The target is phosphopantothenoylcysteine decarboxylase / phosphopantothenoylcysteine synthetase from Planctomycetota.

Target sequence: MKILITAGPTREYLDDVRYLSNDSSGRMGYALAEAAIDAGHDIILVSGPVTLQPPKNCEIHFVETTAQMRKACVEAFDLCDGVIAAAAVCDYKPITRIPGKIAKTGEPVSIEMIETDDVLAELGSCKKDRWVVGFALEATNARENALQKLRAKNCDSIILNSPKAIASETNHVEIIGKNGKTEEIYSGSKKQVAIQIIHWIEQQQ

Starting nanobody, numbered sequentially rather than by an antibody scheme: QVQLQESGGGLVQAGGSLRLSCAVSGIDLIYVSVYWYRQAPGKQRELVAIITFGGRTKYADSAKGRFTISRDNTKNTVYLQMDNLKPEDTAVYYCNARYVGEEYWGQGTQVTVSS

A model of the two together, with the target as the first chain:
């Protein structure tokens, strides 16, 4: 298969120096890319900023912002059989990027923010015969929020990570299928879980 | 520590058969994809066959219809059955295991096909 994978966090700039981002290492998305390459799939990786070594023998696009990730994903998805959306995309961005550096005034600062583009929803809306696998990381009401995401984004499945997965060596994931039922539960290293997820996706085809 | 040990190489007449083995230790085959490569003298190393961690197989055009890759998860061993061997199949055959960005190589086994 040819698979689009998103990985890492996005950045949304307040000024020329500072940005909002998510606490994501990109390790799960990169492990998924490597596992899929090892299984002989063709991978397009769209990656936010990470400190990880890029996978060998795949097409990789480095982006910073959600808008850049959206553009790269929309263009790449036309070439792919499906997508695994493992990136930690910022939901909000500052309305304005302030030139230079925001100065101290001694007073509280309010920054007006707007929603970013919904990359996953856009891919889901145009998927046709292609498959869409999303990720969810939820602190409270995690399963209910994952089910909402599954329906609202038109995903074929959602992979629900535990709240500890962002900075942990160990992952616990639940795969929720199209009808909202648990298909699998995997635990182990990020590498072991990534292999199990790729294998499960292969079995759905 | 992950280690690979090839065996089963040797001298065979054209039209004959050999079965190569790649014994894997230090990791279960359910987590690794195993690649067979070969390298003839003075030539670049070329892919022969793949068996993935899910058990799916792929073959190079030169191997299709003559070679079969398989595995035995209970013995943690991958096999390459080579039938209808030709002199151009003469090479050192290497197994390569891949585990999510990690690569492991065996020492290789010589296959020589005489006319």
């Amino acid at each position: 298969m040819k698979i689009l994978i998103t990985a890492g966090p996005t950045r949304e700039y307040l000024d020329d120096v500072r940005y909002l981002s998510n606490d994501s290492s990109g390790r799960m998305g990169y492990a998924l890319a490597e596992a899929a390459i090892d299984a002989g799939h063709d991978i397009i990786l769209v990656s936010g900023p990470v400190t990880l070594q890029p996978p060998k023998n795949c097409e990789i696009h480095f982006v910073e912002t959600t808008a850049q990730m959206r553009k790269a994903c929309v263009e790449a998805f036309d070439l792919c059989d499906g997508v695994i959306a493992a990136a930690a995309v910022c939901d909000y961005k500052p309305i304005t990027r302030i030139p230079g550096k925001i100065a101290k005034t001694g007073e509280p600062v309010s920054i007006e923010m707007i929603e970013t583009d919904d990359v996953l929803a856009e891919l889901g809306s145009c998927k046709k015969d292609r498959w869409v696998v999303g990720f969810a990381l939820e602190a409270t009401n995690a399963r209910e929020n994952a089910l909402q995401k599954l329906r609202a984004k038109n995903c074929d499945s959602i992979i629900l990570n535990s709240p500890k997965a962002i900075a942990s060596e160990t992952n616990h994931v639940e795969i929720i299928g199209k009808n909202g039922k648990t298909e699998e539960i995997y635990s182990g290293s990020k590498k072991q879980v990534a292999i199990q997820i790729i294998h499960w996706i292969e079995q759905q085809q | 520590q992950v280690q690979l040990q090839e065996s089963g190489g040797g001298l065979v007449q054209a039209g004959g058969s050999l079965r190569l083995s790649c014994a894997v230790s230090g990791i279960d085959l359910i987590y690794v994809s195993v690649y067979w490569y070969r390298q003839a003298p003075g030539k670049q190393r070329e892919l022969v066959a793949i068996i993935t961690f899910g058990g799916r197989t792929k073959y190079a055009d030169s191997a299709k219809g003559r070679f079969t890759i398989s595995r035995d998860n209970t013995k943690n061993t991958v096999y390459l059955q080579m039938d209808n061997l030709k002199p151009e199949d003469t090479a050192v055959y290497y197994c390569n295991a891949r585990y999510v960005g990690e690569e492991y190589w065996g020492q290789g086994t010589q296959v020589t096909v005489s006319s």

Every structure and outcome here is a computed prediction, presumably a fair guess but never measured.

The first design applies I30Y/Y99H/G101K to the starting binder. In CDR3, Tyr99 rests against target Lys191 and Ile195, and Gly101 grazes target Glu34 and Asp38; Ile30 in CDR1 just reaches Ile195. The design ranks far lower and has no reliable placement on the target. Losing the tyrosine's packing may contribute, but the three effects cannot be separated.

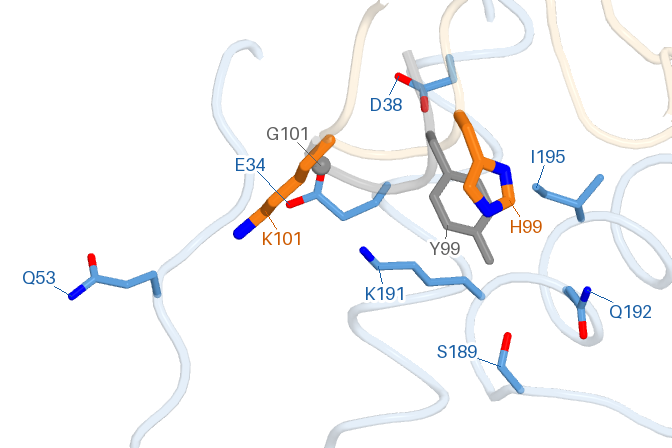
Y99H/G101K, with old side chains in gray, new ones in orange, and target residues including Glu34, Asp38, Lys191 and Ile195 in blue. The close-ups each come from a single predicted structure, whose polar contacts are dashed; the text goes by what most predictions agree on, which may be fewer bonds.

I30F/F53Y/T57K is also made on the starting binder. Phe53 in CDR2 lies against target Ala35, Ala39, Ile195, Ile198 and His199, while binder Ile30 skims Ile195 and Thr57 has no consistent partner. This design is predicted to bind more tightly and becomes the current lead. Tyr53 keeps most of the ring's packing, adds target Asp38 and hydrogen-bonds to the Ala35 backbone, while Phe30 takes over the His199 contact. Binder Val100 gains a backbone hydrogen bond to target Lys191, although binder Tyr35 and Arg98 loosen from Asp38. The two new aromatic side chains are the likely source of the gain, since Lys57 engages nothing steadily.

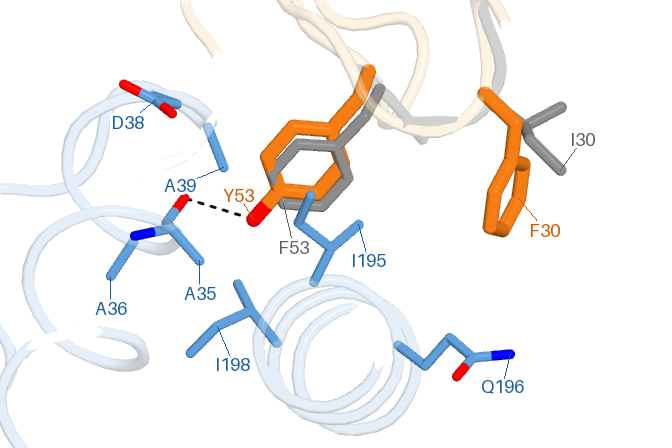
F53Y/I30F beside target Ala35, Asp38, Ala39, Ile195 and Ile198.

Y31H/S33A/V100Q alters CDR1 and CDR3 of the current lead. Tyr31 covers target Gln192 and Ile195, and Ser33 hydrogen-bonds to the backbone of target Asp38. Val100 nestles among the target's helical residues Ala31, Glu34, Ala35, Lys191 and Ile195. Predicted binding is much weaker, and no dependable complex emerges. A longer, polar glutamine may fit the valine's niche poorly, and alanine lacks the serine's hydroxyl.

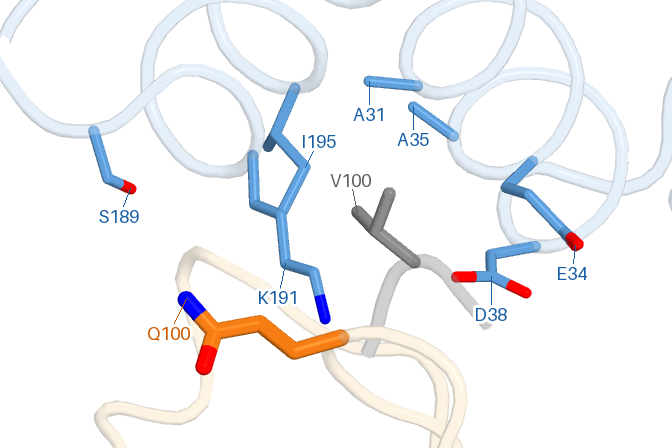
V100Q laid onto the earlier design's pose, among target Ala31, Glu34, Ala35, Lys191 and Ile195.

G54Y/Y99E replaces a CDR2 glycine at the fringe of target His199 and Glu202, along with the tyrosine lying on target Lys191 and Ile195. The pair ranks far below the current lead, with the binder's position uncertain. Glutamate could in principle pair with the lysine, but it probably covers Ile195 poorly, and a ring at position 54 may crowd the loop.

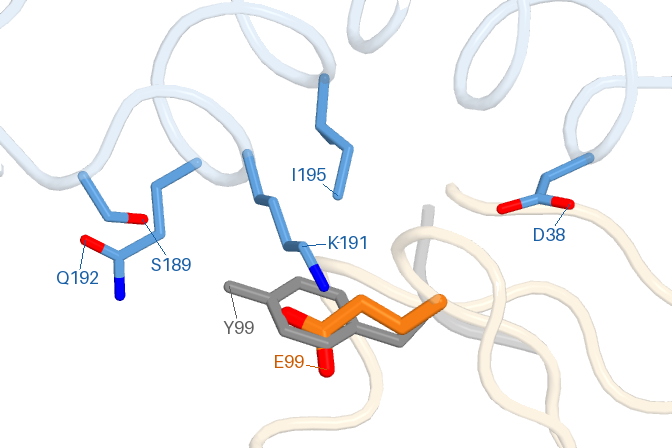
Y99E laid onto the earlier design's pose, near target Lys191, Gln192 and Ile195.

F30R/V100T/E102P changes the ring on target His199, the valine between the target's helices, and a CDR3 glutamate that forms a salt bridge with target Lys191. The design is predicted to bind much more weakly. Arg30 only brushes Ile195, and Pro102 cannot make the salt bridge. Thr100 stays in the niche but loses the Ile195 contact and the backbone bond to Lys191. Each substitution gives something up, so all may share in the drop.

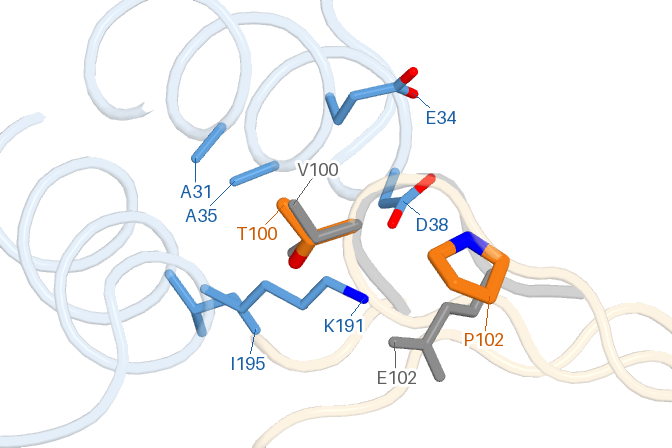
V100T/E102P with target Ala31, Glu34, Ala35, Asp38, Lys191 and Ile195.

Y53R/G54L acts on neighbors in CDR2. Tyr53 spans the target's nonpolar patch of Ala35, Ala39, Ile195 and Ile198, and Gly54 sits lightly by target His199 and Glu202. The result ranks far lower and yields no trustworthy pose. Burying a charge among alanines and isoleucines is probably costly, and leucine may need room that glycine does not.

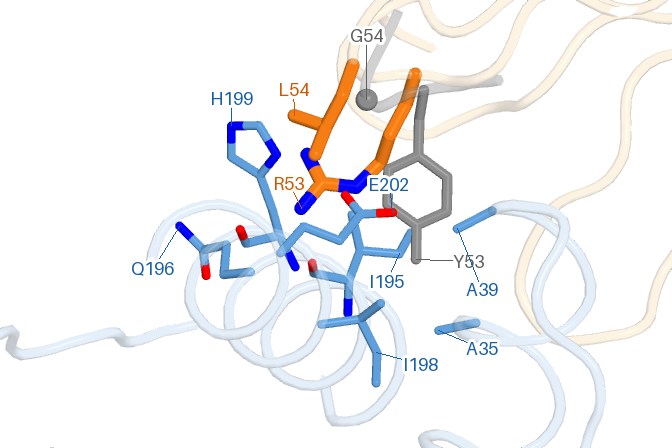
Y53R/G54L laid onto the earlier design's pose, by target Ala35, Ala39, Ile195, Ile198, His199 and Glu202.

F30I/Y53F restores two starting residues while keeping binder Lys57. In the current lead, Phe30 meets target His199 and Tyr53 bonds to the backbone of target Ala35. The reversion ranks lower. Phe53 returns to His199 but has no hydroxyl for the hydrogen bond, and Ile30 makes only a glancing contact with target Ile195. This supports a benefit from Phe30 and Tyr53 as a pair, without showing which matters more.

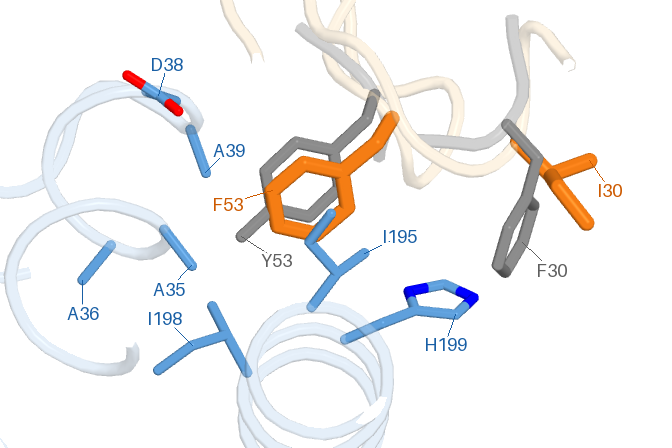
Y53F/F30I near target Ala35, Ala39, Ile195, Ile198 and His199.

Y31D/Y35K/R98S replaces the binder's ring over target Gln192 and Ile195, plus two residues in faint contact with target Asp38. Binding is predicted to be far weaker, and the complex cannot be modelled with confidence. Since Tyr31 has the most substantial contacts of the three, a short, charged aspartate there is a plausible cause.

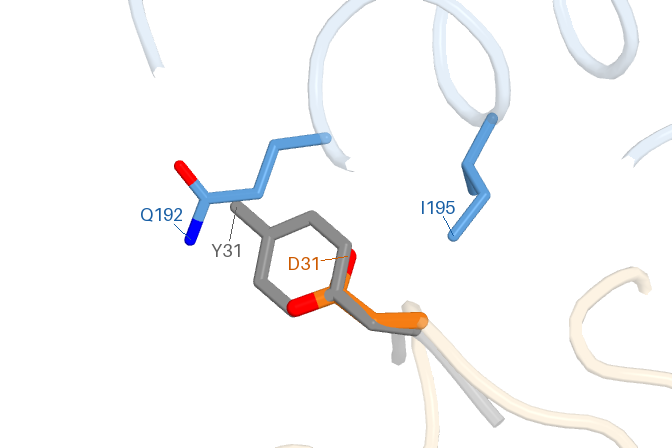
Y31D laid onto the earlier design's pose, facing target Gln192 and Ile195.

Y35R/R98Y/Y99S again changes the two binder residues bordering target Asp38, now together with the ring on target Lys191 and Ile195. It ranks much lower than the current lead. Tyr98 settles against Asp38 and binder Phe30 picks up target Gln196, but Ser99 scarcely reaches the surface, Arg35 finds no stable partner, and binder Ser33 loses its packing against Asp38. The added contacts apparently cannot make up for these losses, notably the ring at 99.

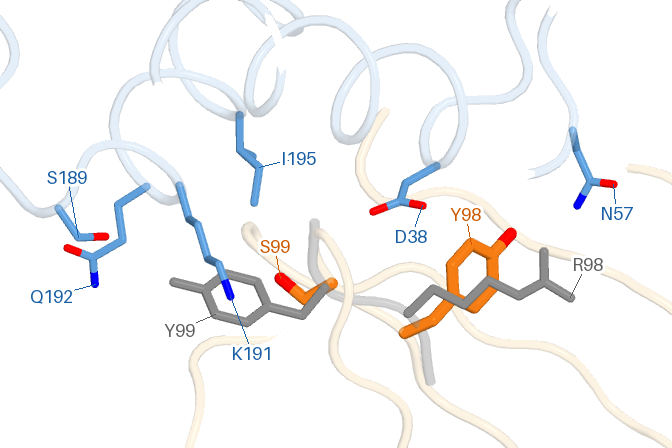
Y99S/R98Y with target Asp38, Lys191, Gln192 and Ile195.

K58E/E102D reverses the charge of a CDR2 lysine with no lasting contact in the current lead and shortens the acid paired with target Lys191. The ranking is essentially unchanged, and neither substitution is carried forward. Asp102 keeps the salt bridge and Glu58 remains unengaged, suggesting that either acid can serve at position 102.

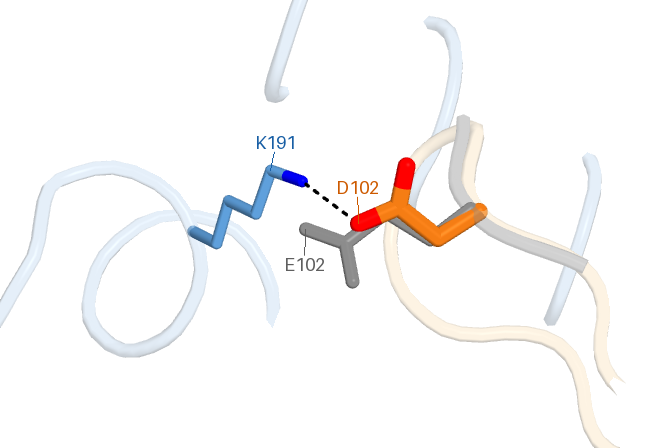
E102D opposite target Lys191.

R56N/G101D changes a CDR2 arginine that, in this lead, lies loosely along target Ala39, Gly40, His41 and Glu202, and a CDR3 glycine next to target Glu34. The design is predicted to bind more weakly. Asn56 remains marginal, while Asp101 forms a new salt bridge with target Lys191. However, binder Val100 loses its backbone bond to that lysine and its contact with target Ala35. The extra ion pair may come at the expense of the valine's fit, though losing the arginine could also matter.

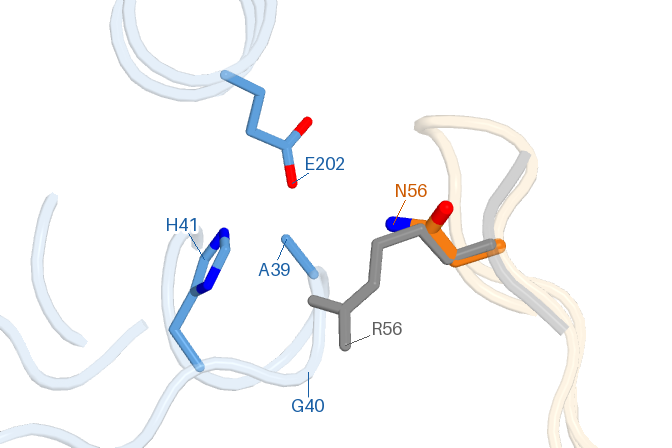
R56N beside target Ala39, Gly40, His41 and Glu202.

S33P/R98K/Y99K replaces the serine bonded to target Asp38, the arginine grazing that residue, and the tyrosine against target Lys191 and Ile195. This combination ranks far lower, with no well-defined binding mode. Proline removes the hydroxyl and constrains the backbone, and Lys99 would bring a positive charge near the target's lysine, so either could be responsible.

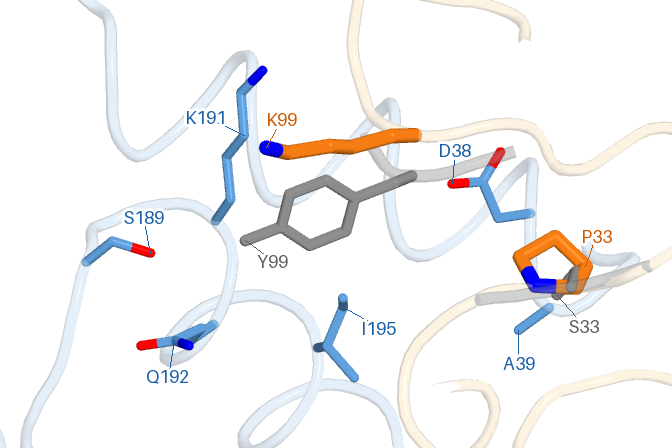
Y99K/S33P laid onto the earlier design's pose, near target Asp38, Ala39, Lys191 and Ile195.

Y35L/Y99F exchanges two binder tyrosines, one at the edge of target Ile37 and Asp38, the other resting on target Lys191 and Ile195. The design ranks higher and becomes the current lead, adding these substitutions to I30F/F53Y/T57K. Phe99 retains both contacts and extends to target Gln192, whereas Leu35 has no persistent contact. The ring at 99 thus seems to work without its hydroxyl, perhaps seating better, although an indirect benefit from Leu35 cannot be excluded.

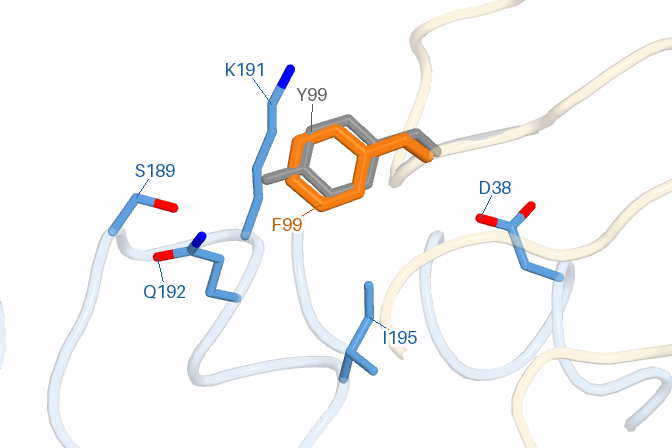
Y99F with target Lys191, Gln192 and Ile195.

F30I/Y31F/G54F is built on this new lead, where Phe30 contacts target His199, Tyr31 covers target Gln192 and Ile195, and Gly54 just meets target His199 and Glu202. Much weaker binding is predicted. Phe31 preserves the tyrosine's contacts and Phe54 presses against His199 and Glu202, but Ile30 gives up His199. Binder Tyr53 also loses target Ile198, and binder Arg56 loses a hydrogen bond it makes to target His41 in the current lead. Bulk at 54 may displace its CDR2 neighbors, compounding the loss of Phe30.

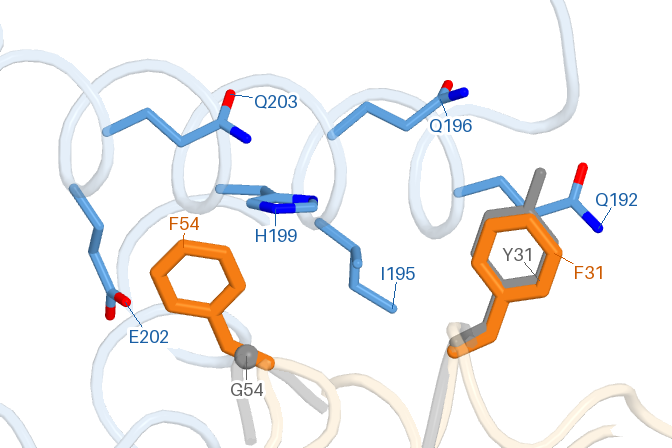
Y31F/G54F along target Gln192, Ile195, His199 and Glu202.

Y31H/S33H/K58T alters the ring over target Gln192 and Ile195, the serine bonded to target Asp38, and a lysine now just touching target Gly40. The design ranks far lower and cannot be placed reliably. Histidine may be too large for the serine's site and a poorer nonpolar cover than tyrosine, but there are no modelled contacts to confirm either idea.

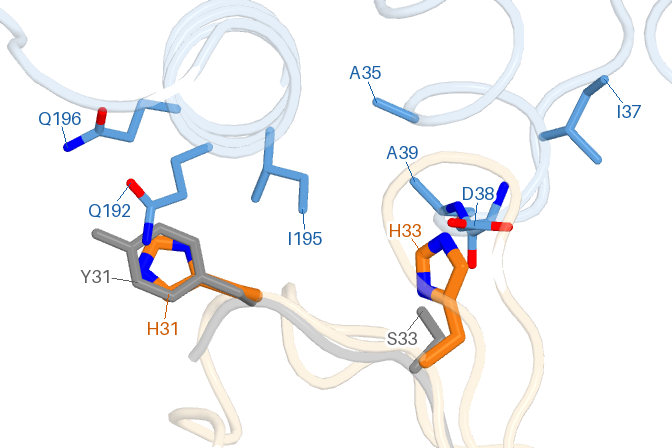
Y31H/S33H laid onto the earlier design's pose, by target Asp38, Gln192 and Ile195.

R56F/R98N/G101H changes CDR2 and CDR3. In the current lead, Arg56 hydrogen-bonds to target His41 and the Ala39 backbone and forms a salt bridge with target Glu202. Binder Arg98 and Gly101 lightly touch target Asp38 and Glu34, respectively. The design is predicted to bind far more weakly, and its pose is unresolved. Phenylalanine cannot reproduce the arginine's polar network, a likely cost, and histidine may crowd the binder's Val100.

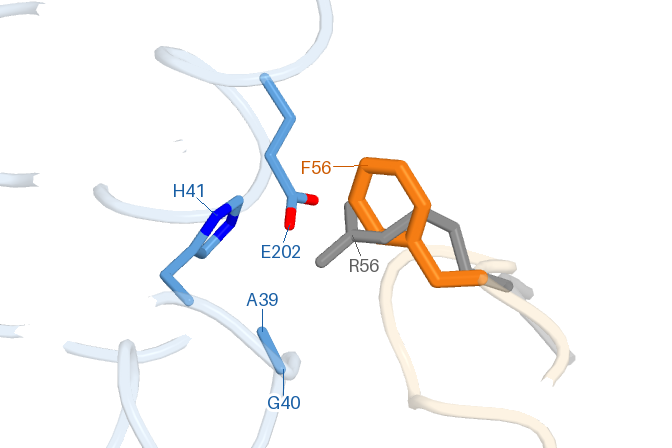
R56F near target Ala39, Gly40, His41 and Glu202.

The best design overall carries I30F/Y35L/F53Y/T57K/Y99F. It ranks far higher than the starting nanobody, and its interface is predicted with confidence.

Final sequence: QVQLQESGGGLVQAGGSLRLSCAVSGIDLFYVSVLWYRQAPGKQRELVAIITYGGRKKYADSAKGRFTISRDNTKNTVYLQMDNLKPEDTAVYYCNARFVGEEYWGQGTQVTVSS

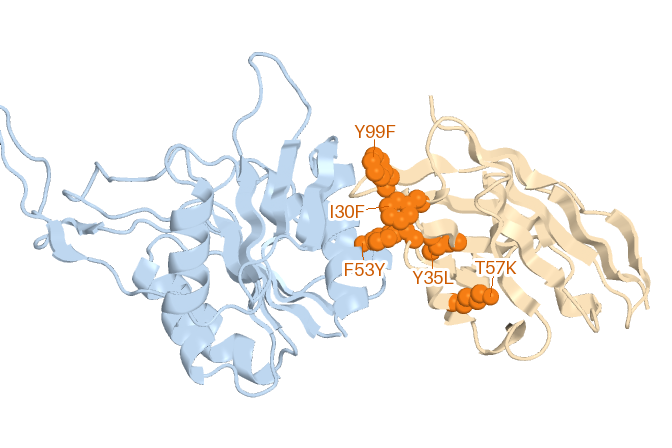
The whole final complex, with the target in pale blue, the binder in pale orange and the I30F/Y35L/F53Y/T57K/Y99F side chains as orange spheres.

The predictions favor a binder that covers the nonpolar surface of the target helices bearing Ala35 and Ile195. At binder position 53, they favor a tyrosine that packs across both helices and bonds to the Ala35 backbone, together with Phe30 against target His199. Position 100 suits a compact, nonpolar valine whose backbone can bond to target Asp38 and Lys191. Binder Tyr31 and Phe99 supply aromatic cover for target Gln192 and Ile195, with tyrosine also workable at 99.

Around that core, the favored polar residues are a small serine at 33 for the target's Asp38 backbone, an arginine at 56 for target Ala39, His41 and Glu202, and either acid at 102 for target Lys191. Binder positions 35, 57 and 58 make little contact and appear more permissive.

Because every design combines substitutions, these single-position preferences are inferences. The predictions consistently disfavor designs that trade the core rings for charged or more polar side chains, make position 100 polar, replace Ser33 or Arg56, or enlarge Gly54 or Gly101. They also favor preserving the fit of Tyr53 and Val100 over adding a new contact beside either one.